Scientist: How does a nanobody grip a patch of strands and loops where greasy side chains sit among acidic ones and exposed backbone? That is the problem posed by this site on urease subunit beta from Nocardia.

The target sequence, possibly a single domain, is: MIPGEYRLSDEPLPGGDRGAHVSVVMVNTGDRPIQVGSHLHLPEANAALEFDRAATEGCHLDIPAGTSIRFEPGVSRTVACARFGGRR

The starting nanobody is: QVQLQESGGGLVQPGGSLRLSCAASGSTSSIRIMGWYRQVPGKERELVATIKGDGAKIFADSARGRFTISRGNAKNTVYLQMNNLKPEDTAVYYCWSLSRGRGVTETWGQGTQVTVSS

Modelled complex:
């Protein structure tokens, strides 16, 4: 029995550009670990981290707040990024 | 737009040596980093070594001291010299490159099998 009050009228919203996720390849080109926190503005990340910084303007990692990603020396990762303040 | 071709894999006894080669073709002027990863079945690929255009090198802990990485004269070829091989070095070895052009992209070779007999 489905509760009548709860409607999952799930016309999926067009997920278009809301909260857009950009994926970029990042490589730690240094000889020490690099940690990137959830709220760092990505173009400001440690210079030894190689990635398309222009593509990340206005973005942070799309990971839970207060967490981080650790890049061991030489490691390549593909990461998801999100804009500050969400969409619009 | 970059293609990578590995060679030099094979069967070797523990304590032995192998030299892997990787030749890049296509848009090779955009390559910033070349290197090697390896993968044991059922596990994720792991870094072995990289070399940048300026010659700077990075080695994973498992490779440091036993492996060396170098570029060929034309800079389109990368070599991995593997010495004092151990059974745990058995894996598929993939050439890898990072290019910067309109964006930053990576390219992987087909892989070459290295087997160190136990």
């Amino acid at each position: 029995m489905i509760p009548g009050e709860y409607r999952l009228s799930d016309e999926p919203l067009p997920g278009g550009d809301r909260g857009a996720h950009v994926s970029v390849v990042m490589v730690n080109t240094g000889d020490r670990p690099i940690q990137v926190g959830s709220h760092l503005h990505l173009p400001e990340a440690n210079a030894a981290l190689e990635f398309d910084r222009a593509a990340t303007e206005g973005c942070h990692l799309d990971i839970p707040a207060g967490t981080s990603i650790r890049f061991e020396p030489g490691v390549s990762r593909t990461v998801a990024c999100a804009r500050f303040g969400g969409r619009r | 737009q970059v293609q990578l071709q590995e060679s030099g894999g094979g069967l070797v006894q523990p304590g032995g040596s192998l030299r892997l080669s990787c030749a890049a073709s296509g848009s090779t002027s955009s390559i910033r980093i070349m290197g090697w990863y390896r993968q044991v079945p059922g596990k994720e690929r792991e870094l072995v070594a990289t070399i940048k255009g300026d010659g700077a090198k990075i080695f994973a802990d498992s490779a440091r001291g036993r492996f060396t990485i170098s570029r060929g004269n034309a800079k389109n070829t990368v070599y991995l010299q593997m010495n004092n091989l151990k059974p745990e070095d058995t894996a598929v070895y993939y050439c890898w490159s990072l290019s910067r052009g309109r964006g930053v992209t990576e390219t992987w070779g087909q892989g070459t099998q290295v087997t160190v007999s136990s």

Colleague: The structures and outcomes here are all computed predictions, not measurements. Numbering is sequential along each chain, not by an antibody scheme. Each variant is compared with the parent, the best design so far, and replaces it only by ranking better.

Scientist: What does p.Ile58Ala do in the binder's CDR2?

Colleague: It ranks far worse. Ile58 rests against the target's Thr29, Gly30, Pro73 and Gly74, whereas the alanine variant has no reliable placement. A lone methyl group probably cannot cover that loop surface.

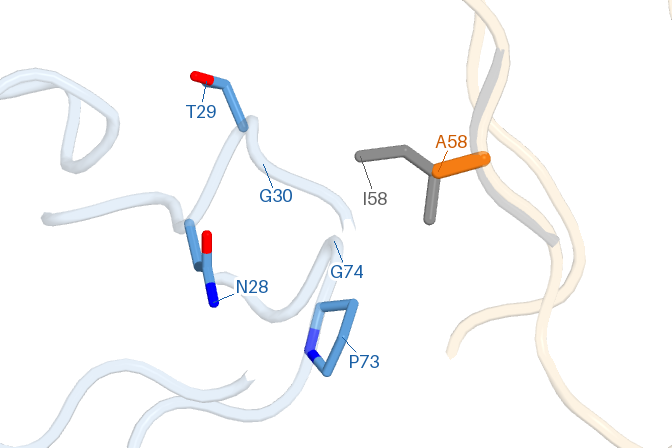
The p.Ile58Ala variant is overlaid on the parent's pose near Thr29, Pro73 and Gly74, with the old side chain gray, the new orange and target residues blue. Throughout, dashed lines are the polar contacts of just the one model drawn; the discussion ignores those that don't recur across predictions.

Scientist: And p.Arg32Ser in CDR1 with p.Arg100Thr in CDR3?

Colleague: This variant ranks better and becomes the parent. Both arginines form salt bridges with the target's Glu50, and Arg100 also hydrogen-bonds to the Phe51 backbone. Ser32 has no lasting contact, while Thr100 lies against Glu50. Exposed salt bridges may repay little of the cost of ordering long side chains, though neither swap can be credited alone.

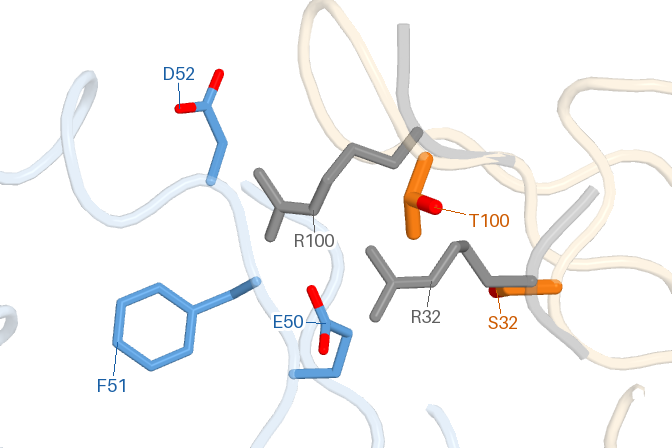
The swaps p.Arg32Ser and p.Arg100Thr appear with target Glu50, Phe51 and Asp52.

Scientist: What about p.Leu98Asn with p.Val104Pro, both in CDR3?

Colleague: A far weaker binder is expected. Leu98 touches the target's Val27, and Val104 meets Phe51 and Asp52, but the variant finds no convincing position. Asparagine's polarity or proline's backbone constraint could be responsible.

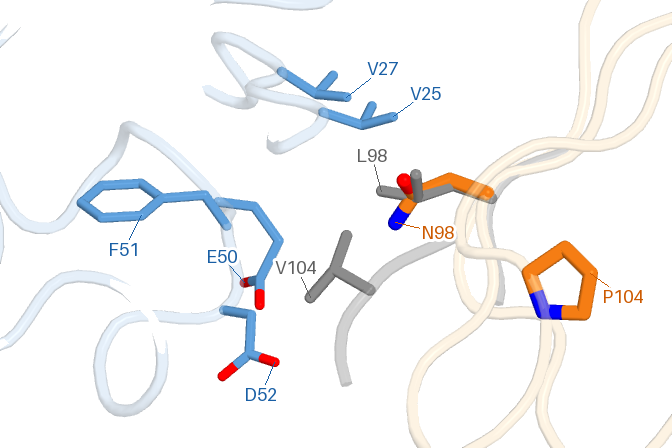
The p.Leu98Asn and p.Val104Pro variant is overlaid on the parent's pose near Val27, Phe51 and Asp52.

Scientist: Suppose we pair p.Thr50Asp in CDR2 with p.Trp96Tyr in CDR3?

Colleague: That ranks far worse. In the parent, Thr50 grazes the target's Gly74, and Trp96 sits against Val27 and Ser76. The variant docks differently, with Asp50 salt-bridged to the target's Arg83 and Tyr96 touching Gly85 and hydrogen-bonding to its backbone. These contacts apparently fail to replace the original fit.

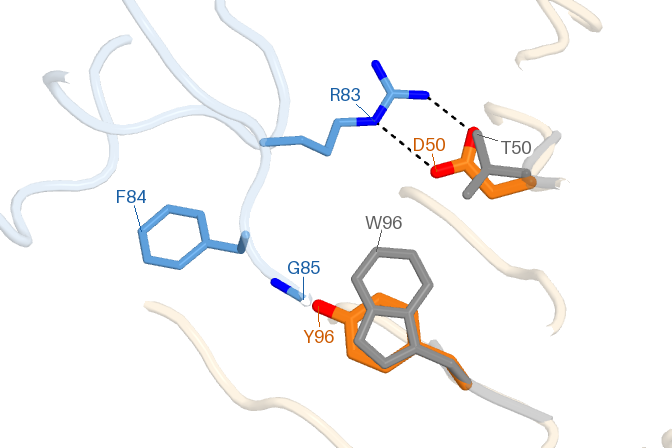
The swaps p.Thr50Asp and p.Trp96Tyr appear near Arg83, Phe84 and Gly85, with the parent overlaid on the new pose.

Scientist: How does p.Ile33Phe in CDR1 fare with p.Thr100Gln?

Colleague: Far worse than the parent. The binder's Ile33 contacts Thr29 and its Thr100 contacts Glu50, but with both enlarged, the docking is uncertain. Crowding at either position is plausible.

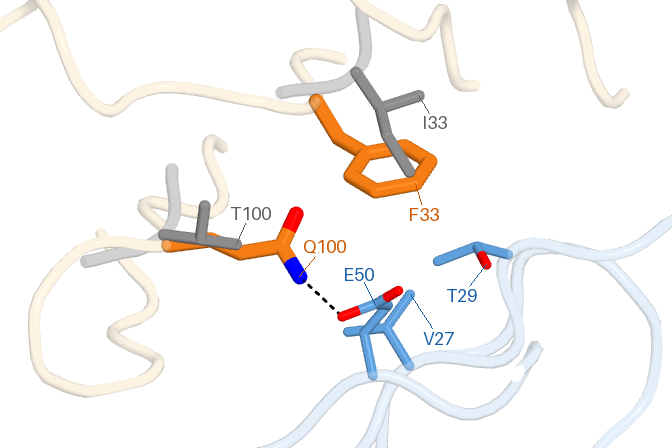
The swaps p.Ile33Phe and p.Thr100Gln appear with Val27, Thr29 and Glu50.

Scientist: And p.Lys52Thr in CDR2 alongside p.Trp96Phe?

Colleague: The prediction is a much weaker binder. The binder's Lys52 hydrogen-bonds to the Thr29 backbone, and Trp96 covers Val27 and Ser76; the variant settles on no dependable arrangement. Both replacements may lack the necessary reach.

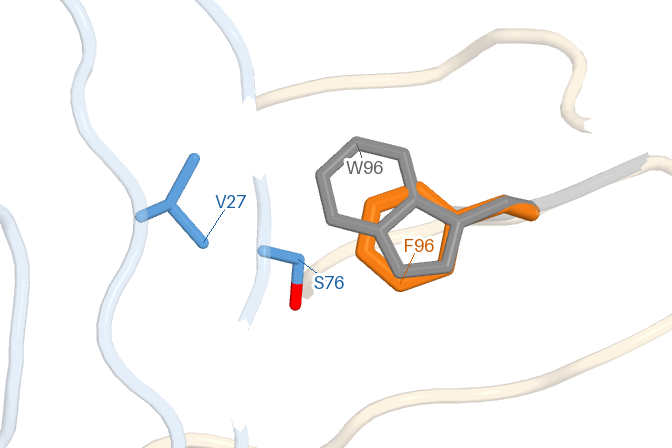
The p.Trp96Phe swap appears near Val27 and Ser76, with the variant overlaid on the parent's pose.

Scientist: What happens with p.Leu98Phe and p.Gly103Arg in CDR3?

Colleague: The pair ranks better and is carried forward. Where Leu98 reaches only Val27, Phe98 spans Val25, Val27 and Glu50. Gly103 brushes Asp52, Arg103 has no persistent partner, and Thr100 loses touch with Glu50. The ring's wider coverage is a plausible explanation, but the swaps come together.

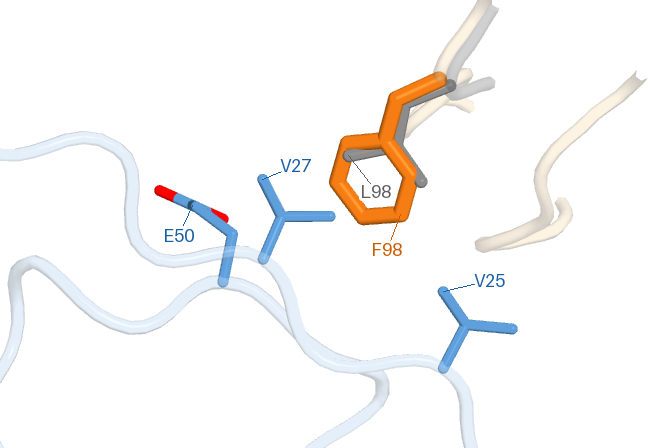
The p.Leu98Phe swap appears with Val25, Val27 and Glu50.

Scientist: What does p.Phe98Asp give?

Colleague: It ranks far worse. The ring's contacts with Val25, Val27 and Glu50 give way to an unresolved placement. A carboxylate is probably unwelcome between valines and another acid.

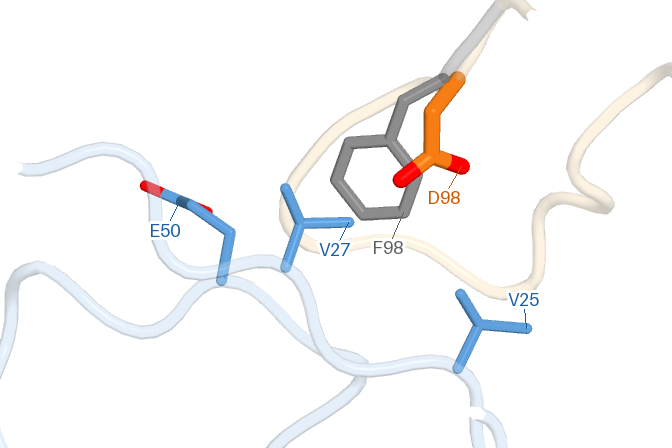
The p.Phe98Asp variant is overlaid on the parent's pose near Val25, Val27 and Glu50.

Scientist: And p.Trp96Phe with p.Phe98Glu?

Colleague: Expect a far weaker binder. Both parent rings contact Val27, and after the swaps no trustworthy complex emerges. Glutamate likely shares aspartate's charge problem, which leaves the effect of Phe96 unclear.

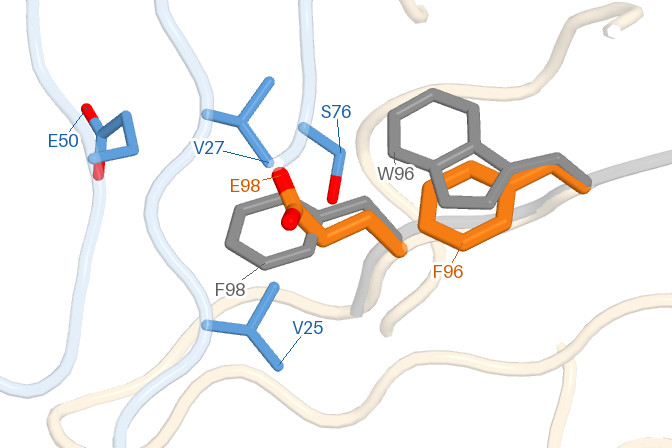
The p.Trp96Phe and p.Phe98Glu variant is overlaid on the parent's pose near Val25, Val27, Glu50 and Ser76.

Scientist: How about p.Phe98Trp?

Colleague: It ranks about level, so Phe98 stays. Tryptophan keeps the contacts with Val25, Val27 and Glu50, reaches Phe51 and hydrogen-bonds to Glu50. The larger ring seems to fit, but the contacts don't explain why it gains nothing.

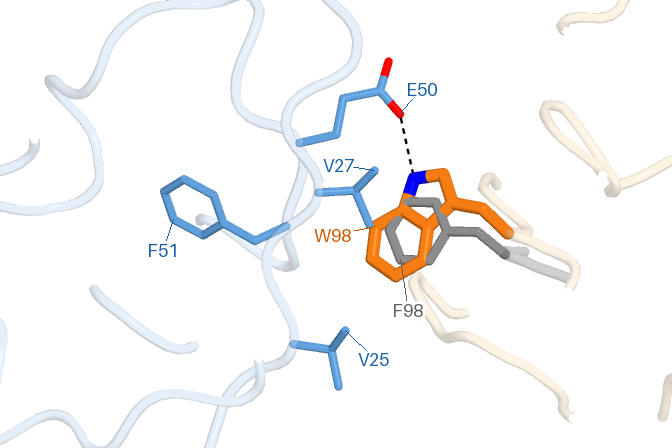
The p.Phe98Trp swap appears with Val25, Val27, Glu50 and Phe51.

Scientist: What of p.Ile33Met?

Colleague: The ranking hardly changes, and Ile33 is kept. In this parent it only skims Val27 and Thr29, while methionine lies more fully against both. A flexible nonpolar chain appears acceptable without being an advantage.

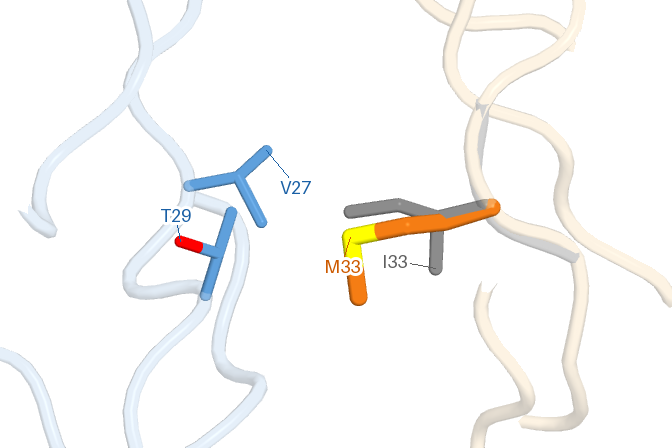
The p.Ile33Met swap appears with Val27 and Thr29.

Scientist: And p.Trp96Tyr by itself?

Colleague: That one ranks far worse. Tyr96 keeps tryptophan's contact with Ser76 but loses Val27, and the binder's framework Leu47 parts from Val75. This suggests that the broad indole spans the strands in a way a single ring cannot.

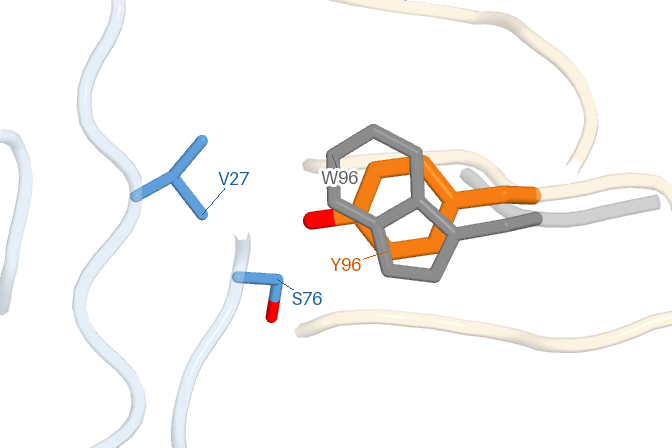
The p.Trp96Tyr swap appears with Val27 and Ser76.

Scientist: Where does p.Val104Tyr land?

Colleague: It is expected to be a stronger binder and takes over as parent. Tyr104 meets Phe51 and Asp52 just as valine does, and Thr100 regains Glu50. The ring may cover this loop more fully and help seat CDR3.

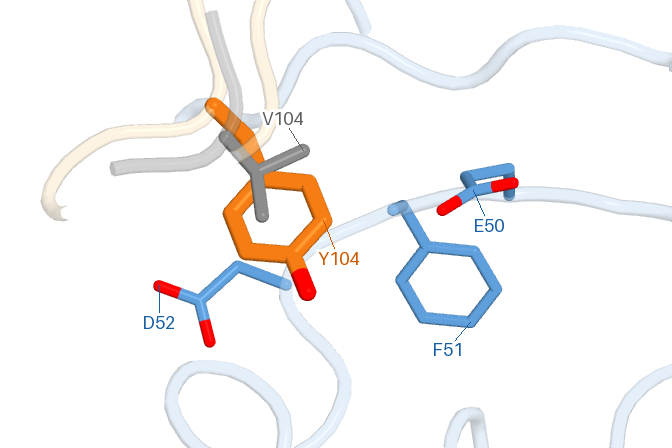
The p.Val104Tyr swap appears with Glu50, Phe51 and Asp52.

Scientist: What about p.Ile33Leu with p.Tyr104Ser?

Colleague: Together they rank far worse. Ile33 now contacts Val27, and Tyr104 covers Phe51 and Asp52, but the variant cannot be placed with confidence. Losing the ring is the more drastic change, though leucine's different branching could also matter.

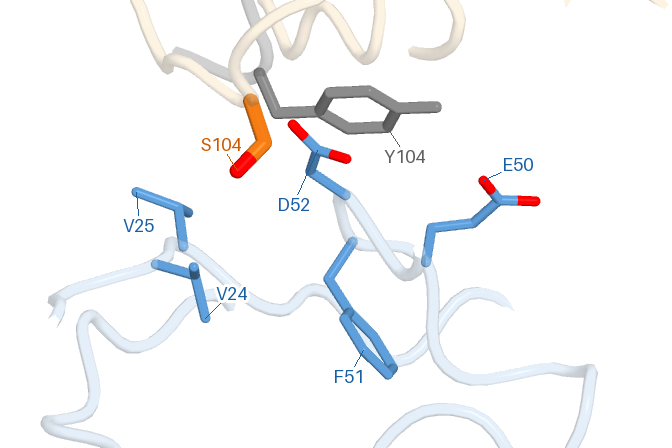
The p.Tyr104Ser swap appears with Val25, Glu50, Phe51 and Asp52.

Scientist: And p.Trp96Asp?

Colleague: A far weaker binder is predicted. Asp96 loses Val27 and scarcely reaches Ser76. Elsewhere, the binder's Ile33 gains Thr29, Thr50 gains Gly74, and Tyr37 adds a hydrogen bond to Ser76. Those additions apparently cannot offset the missing indole.

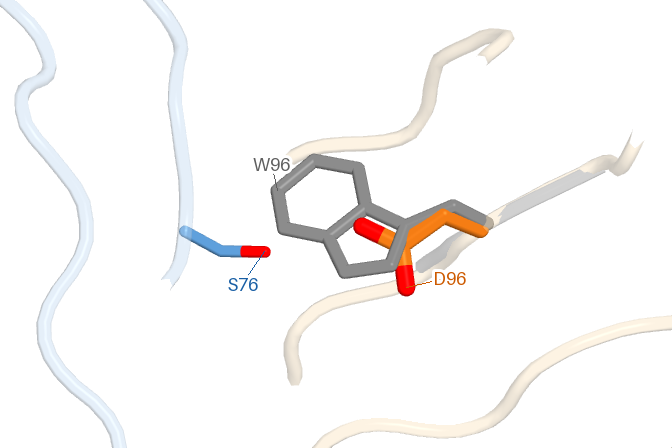
The p.Trp96Asp swap appears near Ser76, with the parent overlaid on the new pose.

Scientist: How do p.Thr50Tyr and p.Phe98Ile do together?

Colleague: They rank far below the parent. The binder's Thr50 just grazes Gly74, and Phe98 spans Val25, Val27 and Glu50; the variant's position is left in doubt. Tyrosine might crowd the loop, or isoleucine might cover too little.

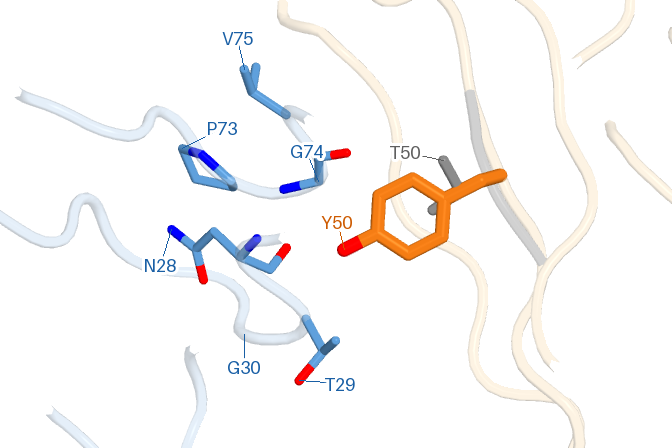
The p.Thr50Tyr swap appears near Thr29, Pro73 and Gly74, with the variant overlaid on the parent's pose.

Scientist: What about p.Ile33Tyr with p.Thr100Gln?

Colleague: This ranks far worse. Residue 33 trades Val27 for Thr29, and Gln100 hydrogen-bonds to Glu50 where threonine leans against it. Tyr37 gains a bond to the Gly74 backbone, while Leu47 loses Val75. The binder may be nudged out of its fit, but both variants with a ring at 33 also carry Gln100, so the cause stays open.

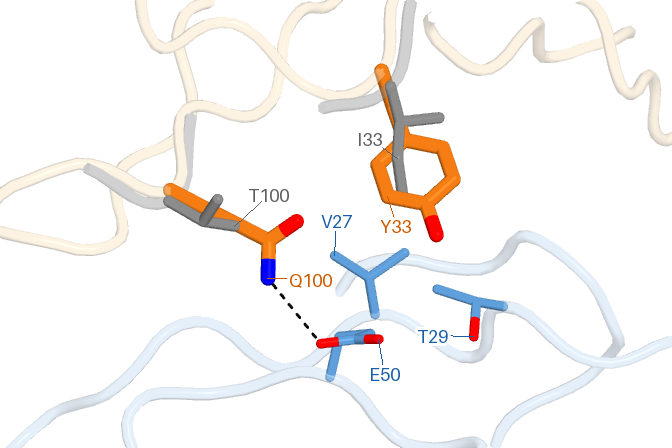
The swaps p.Ile33Tyr and p.Thr100Gln appear with Val27, Thr29 and Glu50.

Scientist: And p.Tyr104Phe?

Colleague: It ranks much the same, and Tyr104 stays. Either ring lies against Phe51 and Asp52, suggesting that the hydroxyl contributes little.

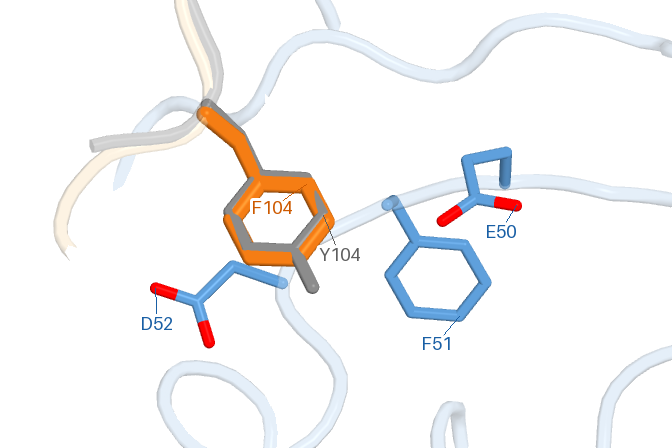
The p.Tyr104Phe swap appears with Glu50, Phe51 and Asp52.

Scientist: What comes of p.Gly55Arg in CDR2 with p.Phe98Leu?

Colleague: The variant ranks worse. Neither residue at 55 holds a target contact. Leu98 keeps Val25 and Val27 but loses the target's Glu50, which also parts from Thr100. Glu50 instead hydrogen-bonds to the binder's Ser32 and forms a salt bridge with Lys52, while Ile58 gains Gly30. This fits a preference for a ring at 98, without excluding an effect of Arg55.

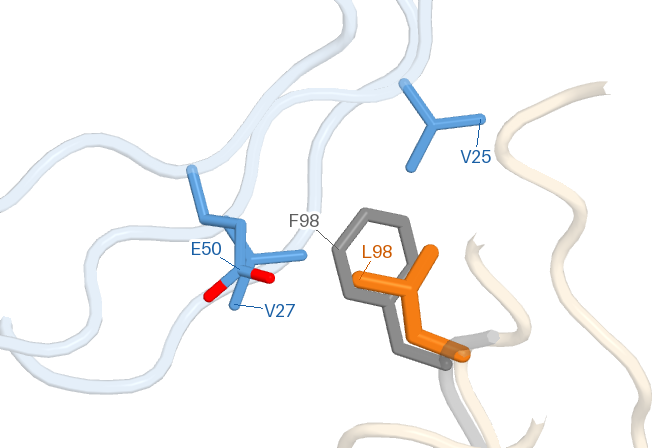
The p.Phe98Leu swap appears with Val25, Val27 and Glu50.

Scientist: Which design comes out best overall?

Colleague: The one carrying p.Arg32Ser, p.Leu98Phe, p.Arg100Thr, p.Gly103Arg and p.Val104Tyr. It ranks far better than the start, with a confidently predicted interface.

Its sequence is: QVQLQESGGGLVQPGGSLRLSCAASGSTSSISIMGWYRQVPGKERELVATIKGDGAKIFADSARGRFTISRGNAKNTVYLQMNNLKPEDTAVYYCWSFSTGRRYTETWGQGTQVTVSS

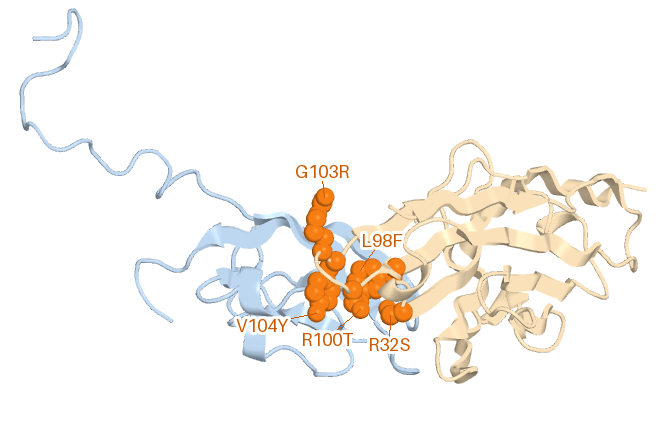
The final complex shows the target in pale blue, the binder in pale orange and side chains differing from the start as orange spheres.

Scientist: So what does this target want from a binder?

Colleague: The predictions favor broad aromatic coverage from CDR3: tryptophan at 96 over the target's Val27 and Ser76, phenylalanine or tryptophan at 98 over Val25, Val27 and Glu50, and tyrosine or phenylalanine at 104 against Phe51 and Asp52. They also favor keeping the binder's Ile58 against the Pro73 and Gly74 loop, with isoleucine or methionine at 33 near Val27.

Around these, the binder's Leu47 meets Gly74 and Val75, Thr100 touches Glu50, and Tyr37 and Glu106 hydrogen-bond to Ser76, though none is tested alone. The predictions argue against acids at 96 or 98, a smaller ring at 96 and trimming Ile58 to alanine. Salt bridges to Glu50 look dispensable, and added hydrogen bonds do not appear to make up for lost nonpolar coverage.